Mutations in an antibody Fv designed against the phycobilisome degradation protein NblA

Target, NblA from Cyanobacteriota: MTPTIMRQLWSVVEAAQAMTLLQLDDASLVQWLVKQTTTQALLDPKDTDFLSDYIQARLSLIRDIAYERQQS

Starting Fv: VH: QVQLVQSGAEVKKPGASVKVSCKASGYTSKHYIIHWVRQAPGQGLEWMGYISFQYGNTKYAQNFQDRVTMTRDTSISTAYMELSRLRSDDTAVYYCARPIIDPYGIITFKYWGQGTTVTVSS VL: DIVMSQSPSSLSASVGDRVTITCKSSQSLLSSDFDKNALAWYQQKPGKSPKLLIYWASKLESGVPDRFSGSGSGTDFTLTISSLQPEDFATYYCQQGLDGVTFGQGTKLEIK

Folding the sequences together gives this model.
Amino acid sequence: MTPTIMRQLWSVVEAAQAMTLLQLDDASLVQWLVKQTTTQALLDPKDTDFLSDYIQARLSLIRDIAYERQQS
Amino acid sequence: QVQLVQSGAEVKKPGASVKVSCKASGYTSKHYIIHWVRQAPGQGLEWMGYISFQYGNTKYAQNFQDRVTMTRDTSISTAYMELSRLRSDDTAVYYCARPIIDPYGIITFKYWGQGTTVTVSS
Amino acid sequence: DIVMSQSPSSLSASVGDRVTITCKSSQSLLSSDFDKNALAWYQQKPGKSPKLLIYWASKLESGVPDRFSGSGSGTDFTLTISSLQPEDFATYYCQQGLDGVTFGQGTKLEIK
């Protein structure tokens, strides 16, 4: 997975509303983030699979980022 | 509301040790990392190191590597910094601080304790 | 170690003035993987803990007045106060957070 894809994912996370990130279950959140990230970049199917696995491993972090954003 | 509350002021003699506590409240994220920063009178800020609250692993600034120990007690949400073999130039205010949570590995301190004054004098 | 140099060490200015403070790092603070500068600015008033103003070089912390702004990338960074207020009397620090943590030596801002 390339630095460009990682930057696009985290840009999507930064731009998303906190409630969107917090309301979705694990599978829906992964799917939503993959879709948003790949819509902003042309990715081949192998990169999409790596992106999905990468997000799945980091769901706790993503929710913590969203939750802290709400607390400010 | 995230809040960091530190233990009270300490007066120590050279050669002694001091242990400062930092109790965290208001946010229960497992990505809790507590840093320690000190400031000598009239001087700037000096980073000492951190402890990961979840895993207990530490990183110390080179200048403190052989004199500092950082620990935590997860049951009471408290981190500790112990500085040994104190010298008069260790007189400072000692702050605990917690960074923002981000995926970039960039350290930026959003939350600070009130500071603990440690005076080392003969 | 990444060395941080602030300029000036102190300055005096009047209410309403535009003030700039610069910070230079000995190495680039740009995280190439994430395109983020690992640079923060803090305000500290006497007897108080530091307060975060700006992070990632240019992002304003919540609750900080918009007269504060940050700019720069790589090794050269600037904090700007567009219209100085009486409550802005303080010492300002830059800080790198890319490899360990290093603070600049501070800039004392005095209001005339």

Binder residues are marked HC (heavy chain) or LC (light chain) and numbered sequentially along each chain, not by an antibody scheme. All structures and binding effects are computed rather than measured, and may be mistaken.

The site spans two helical stretches of the target. Its Arg7, Trp10 and Glu14 meet CDR-L1, CDR-L2 and part of CDR-H3, while its Ser60, Leu61, Asp64, Tyr67 and Glu68 meet CDR-H1 and CDR-H3. Each design is made from, and compared with, the best so far, called the template.

With HC Phe109Leu, the binder may well bind the target much as before. Neither side chain at this CDR-H3 position keeps in contact with the target, which probably explains why the ring is dispensable. The starting Fv remains the template.

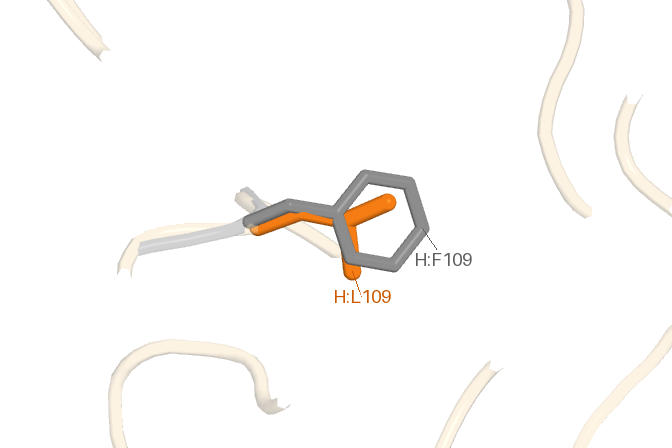
HC Phe109Leu, with the old side chain gray and the new one orange; target residues, blue in close-ups, are too distant to appear here. Each close-up shows one of several predicted models, with close polar atoms joined by dashes; the description keeps to bonds found in a majority of the models.

The predicted outcome of LC Trp56Val is a loss of binding. The CDR-L2 tryptophan lies against target Glu14, whereas the valine design cannot be placed reliably on the target. A small branched side chain probably cannot replace the broad indole surface, and tryptophan stays.

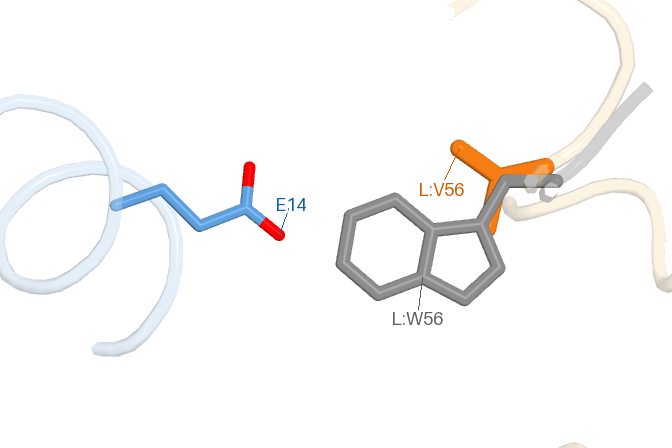
LC Trp56Val, shown with target Glu14.

On this prediction, HC Ser52Arg + LC Asp33Thr would make binding stronger. HC position 52, in CDR-H2, has no lasting target contact before or after. In CDR-L1, LC Asp33 only grazes target Pro3 and Arg7, while threonine gains a backbone hydrogen bond to Arg7. That bond is a plausible cause, but neither mutation is tested alone. Both enter the template.

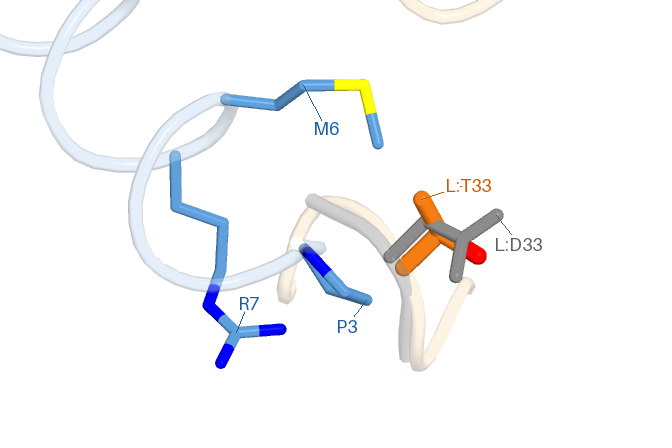
LC Asp33Thr, shown with target Pro3, Met6 and Arg7.

In our computational screen, HC Lys30His is predicted to leave binding essentially unchanged. The CDR-H1 lysine merely brushes target Ser60 and Asp64, and histidine makes no persistent contact, so there seems little to lose. The template keeps lysine.

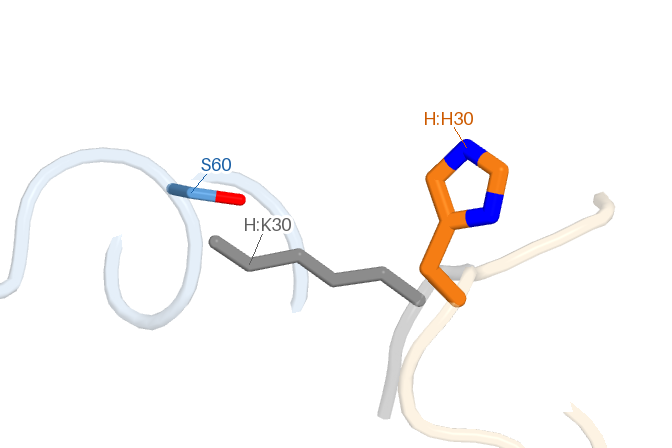
HC Lys30His, shown with target Ser60.

The modelled consequence of HC Tyr27Phe is preserved binding. The CDR-H1 tyrosine hydrogen-bonds to target Asp64 and rests against it and Tyr67. Phenylalanine, lacking the hydroxyl, holds none of these contacts, and HC His31 loses target Leu61. New contacts may compensate: HC Thr28 meets target Tyr67, while target Gln71 gains packing from HC Val2 and a backbone hydrogen bond from HC Gly26. The mutation is not carried forward.

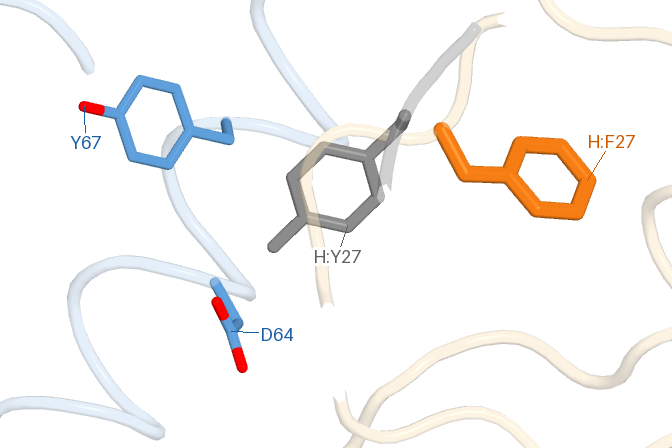
HC Tyr27Phe, shown with target Asp64 and Tyr67.

With HC Lys30Ile + HC Ile101Pro, the binder is expected to bind less avidly. HC position 30 loses its marginal contacts. In CDR-H3, proline still sits against target Asp64 and Glu68 and adds Ile65, but the backbone hydrogen bond to Glu68 disappears, as fits a residue with no amide hydrogen. HC His31 also loses its contacts with target Leu61 and Asp64, and LC Ser32 its backbone bond to target Arg7. Target Glu68 gains a salt bridge from HC Lys110 and packing from HC Tyr111, apparently too little to compensate. The two mutations' effects cannot be separated, and neither is kept.

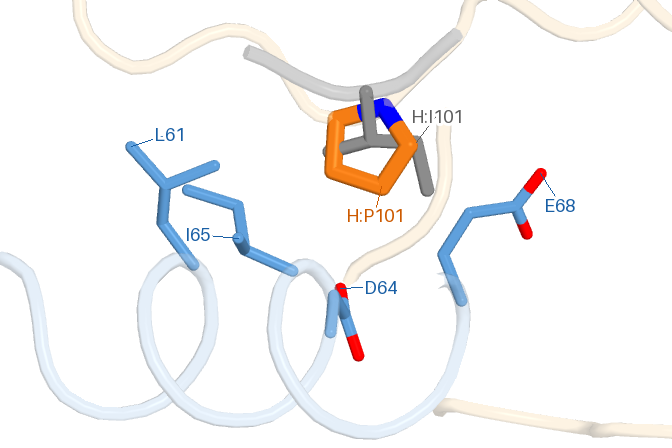
HC Ile101Pro, shown with target Leu61, Asp64, Ile65 and Glu68.

The computed outcome of HC His31Arg is a gain in binding. The CDR-H1 histidine lies against target Ser60 and Leu61 and hydrogen-bonds to Asp64. Arginine retains the Leu61 contact, hydrogen-bonds to Ser60 and forms a salt bridge with Asp64. Its long, positively charged side chain seems well suited to a spot where a hydrophobic residue neighbors an acid. This design becomes the template.

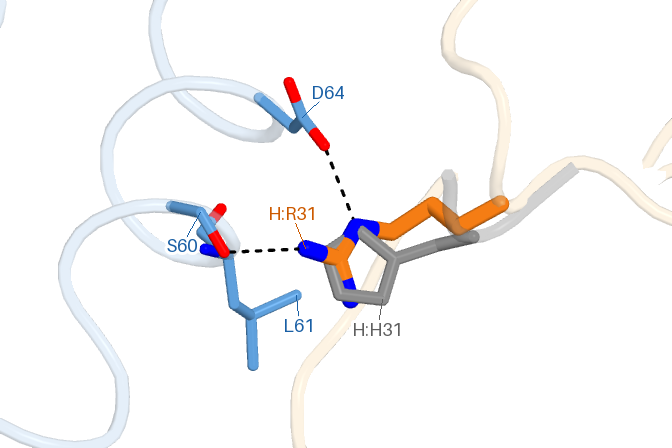
HC His31Arg, shown with target Ser60, Leu61 and Asp64.

On this prediction, LC Asp35Gly would make binding no different. The CDR-L1 aspartate leans on target Arg7, which glycine hardly reaches. Despite the opposite charges, the original contact is not a salt bridge and may be worth little. The template is unchanged.

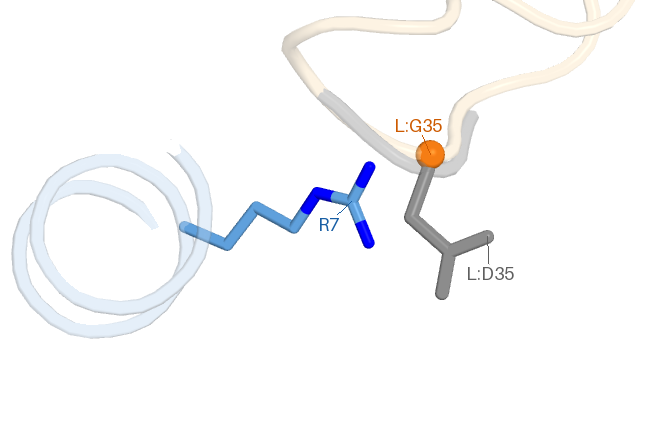
LC Asp35Gly, shown with target Arg7.

In our screen, HC Arg31Leu is predicted to weaken binding. Leucine only skims target Ser60 and Asp64, giving up the hydrogen bond, the salt bridge and even the packing against Leu61. Hydrophobicity alone appears insufficient here, and arginine is retained.

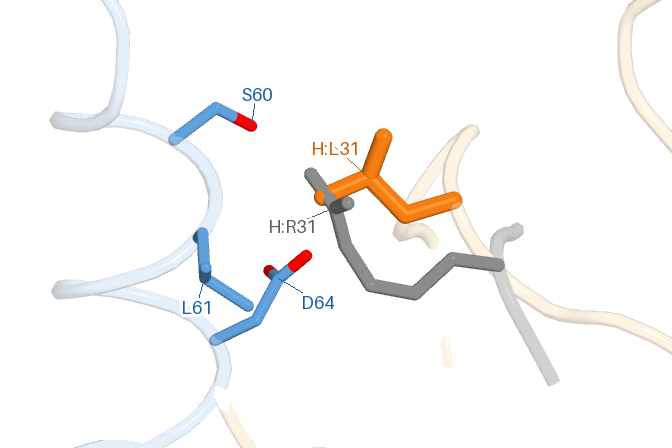
HC Arg31Leu, shown with target Ser60, Leu61 and Asp64.

The predicted consequence of HC Arg31Tyr + HC Asp102Trp is greatly weakened binding. In the template, the arginine engages target Ser60, Leu61 and Asp64, and the CDR-H3 aspartate lightly touches Leu61 and Ile65. The design has no dependable bound structure. Loss of the salt bridge, crowding by tryptophan or both could be responsible, and the pair is discarded.

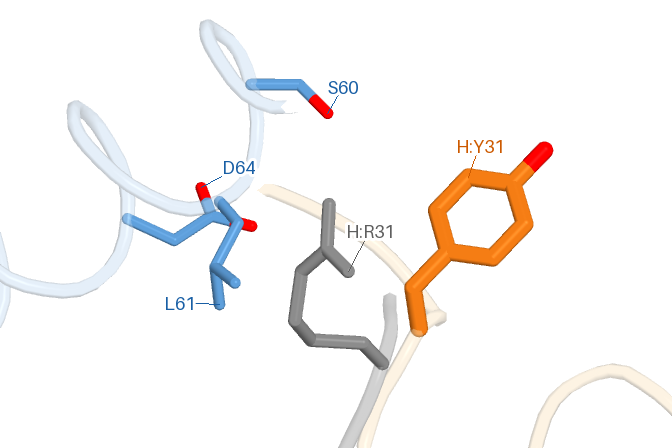
HC Arg31Tyr, laid onto the template's pose, with target Ser60, Leu61 and Asp64.

With HC Asp102Asn, the binder is predicted to bind more avidly. The contacts do not explain this, since aspartate grazes target Leu61 and Ile65, and asparagine only Ile65. Possibly it helps to shed a negative charge near the helix bearing target Asp64 and Glu68 while keeping a similar size and a polar group. Asparagine joins the template.

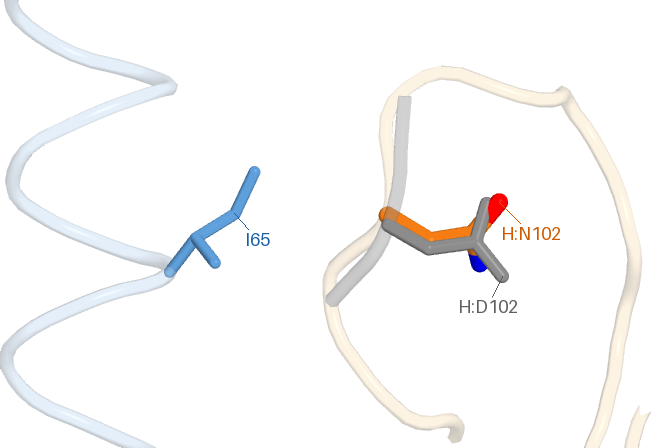
HC Asp102Asn, shown with target Ile65.

The computed outcome of LC Asp35Gly, repeated on this template, is no real change in binding. Packing against target Arg7 again dwindles to a glancing contact, supporting the view that this side chain contributes little. Aspartate stays.

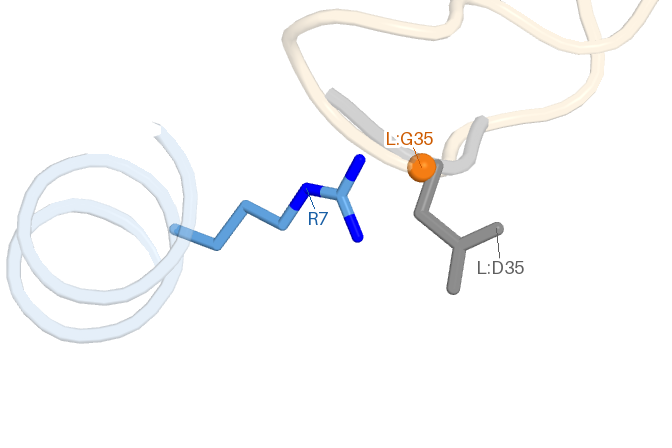
LC Asp35Gly, drawn beside target Arg7.

On this prediction, the reversion HC Arg31His would make binding weaker. Histidine still lies against target Ser60 and Leu61, but the hydrogen bond to Ser60 goes and the Asp64 salt bridge becomes an ordinary hydrogen bond. This mirrors the forward mutation and suggests that both charge and reach matter. The template keeps arginine.

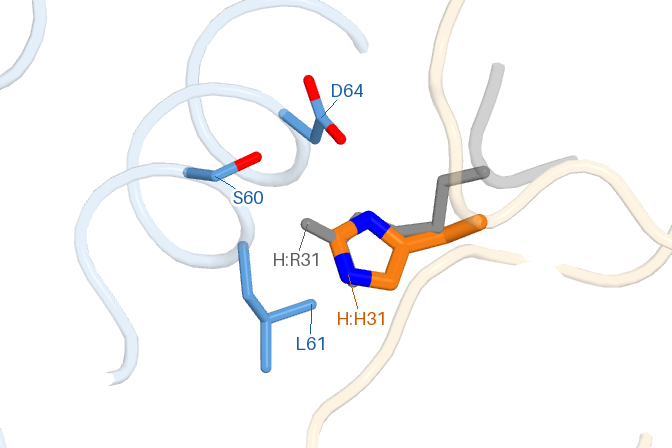
HC Arg31His, shown with target Ser60, Leu61 and Asp64.

In our screen, HC Asn102Ile is predicted to weaken binding sharply. Asparagine scarcely meets target Ile65, yet the isoleucine design yields no convincing complex, so direct contacts do not account for the loss. A nonpolar, beta-branched residue may disturb the shape of CDR-H3. Asparagine is retained.

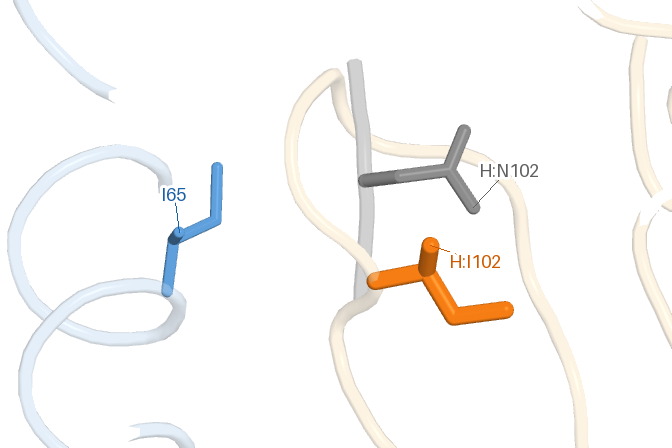
HC Asn102Ile, shown with target Ile65.

The modelled consequence of HC Ile101Glu + LC Ser62Gly is much weaker binding. The isoleucine rests on target Asp64 and Glu68, with a backbone hydrogen bond to the latter, while the CDR-L2 serine just reaches target Ser72. How the mutated Fv would sit is uncertain. Repulsion between glutamate and the two target acids is a likely cause, though a contribution from the glycine cannot be excluded. Neither mutation is adopted.

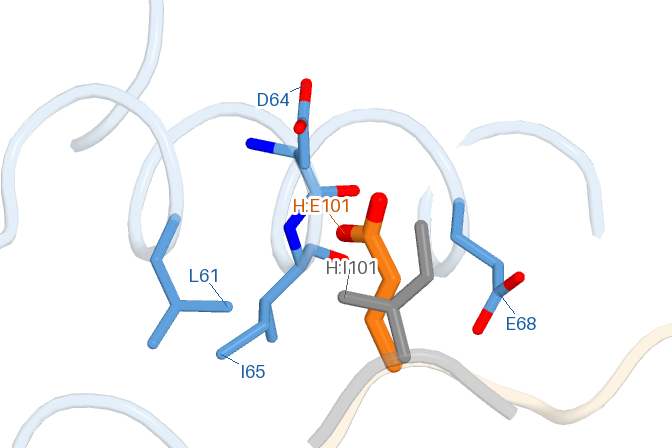
HC Ile101Glu, laid onto the template's pose, with target Leu61, Asp64, Ile65 and Glu68.

The best design overall carries HC His31Arg + HC Ser52Arg + HC Asp102Asn + LC Asp33Thr. It is predicted to bind far better than the starting Fv, with moderate confidence in the modelled interface.

Final Fv: VH: QVQLVQSGAEVKKPGASVKVSCKASGYTSKRYIIHWVRQAPGQGLEWMGYIRFQYGNTKYAQNFQDRVTMTRDTSISTAYMELSRLRSDDTAVYYCARPIINPYGIITFKYWGQGTTVTVSS VL: DIVMSQSPSSLSASVGDRVTITCKSSQSLLSSTFDKNALAWYQQKPGKSPKLLIYWASKLESGVPDRFSGSGSGTDFTLTISSLQPEDFATYYCQQGLDGVTFGQGTKLEIK

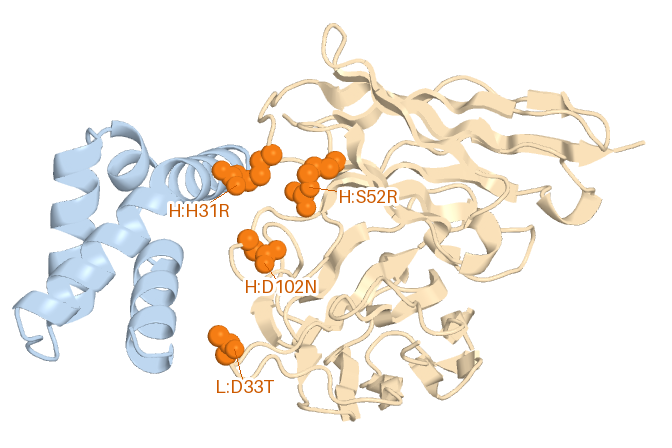
The final complex, with the target pale blue, the binder pale orange and side chains that differ from the start as orange spheres.

The predictions favor positive charges and hydrogen-bond donors facing the target's acids. Target Asp64 is best served by arginine at HC 31, rather than histidine or leucine, alongside HC Tyr27 and HC Ser29. HC Arg98 and LC Lys36, neither of them varied, form salt bridges with target Glu68 and Glu14, respectively. HC Ile101 supplies packing and a backbone bond to target Glu68, and HC 102 does best with small, polar, neutral asparagine.

On the other helix, the models favor a large aromatic residue at LC 56 against target Glu14. HC Pro103, HC Tyr104 and LC Phe34 cover target Trp10, and LC Ser32 and LC Thr33 make backbone bonds to target Arg7, although the threonine's benefit is seen only together with HC Arg52. HC 27, 30 and 109 and LC 35 tolerate the single mutations tried. The predictions argue against valine at LC 56 and isoleucine at HC 102 and, on the less certain evidence of paired mutations, against tryptophan at HC 102 and proline or glutamate at HC 101.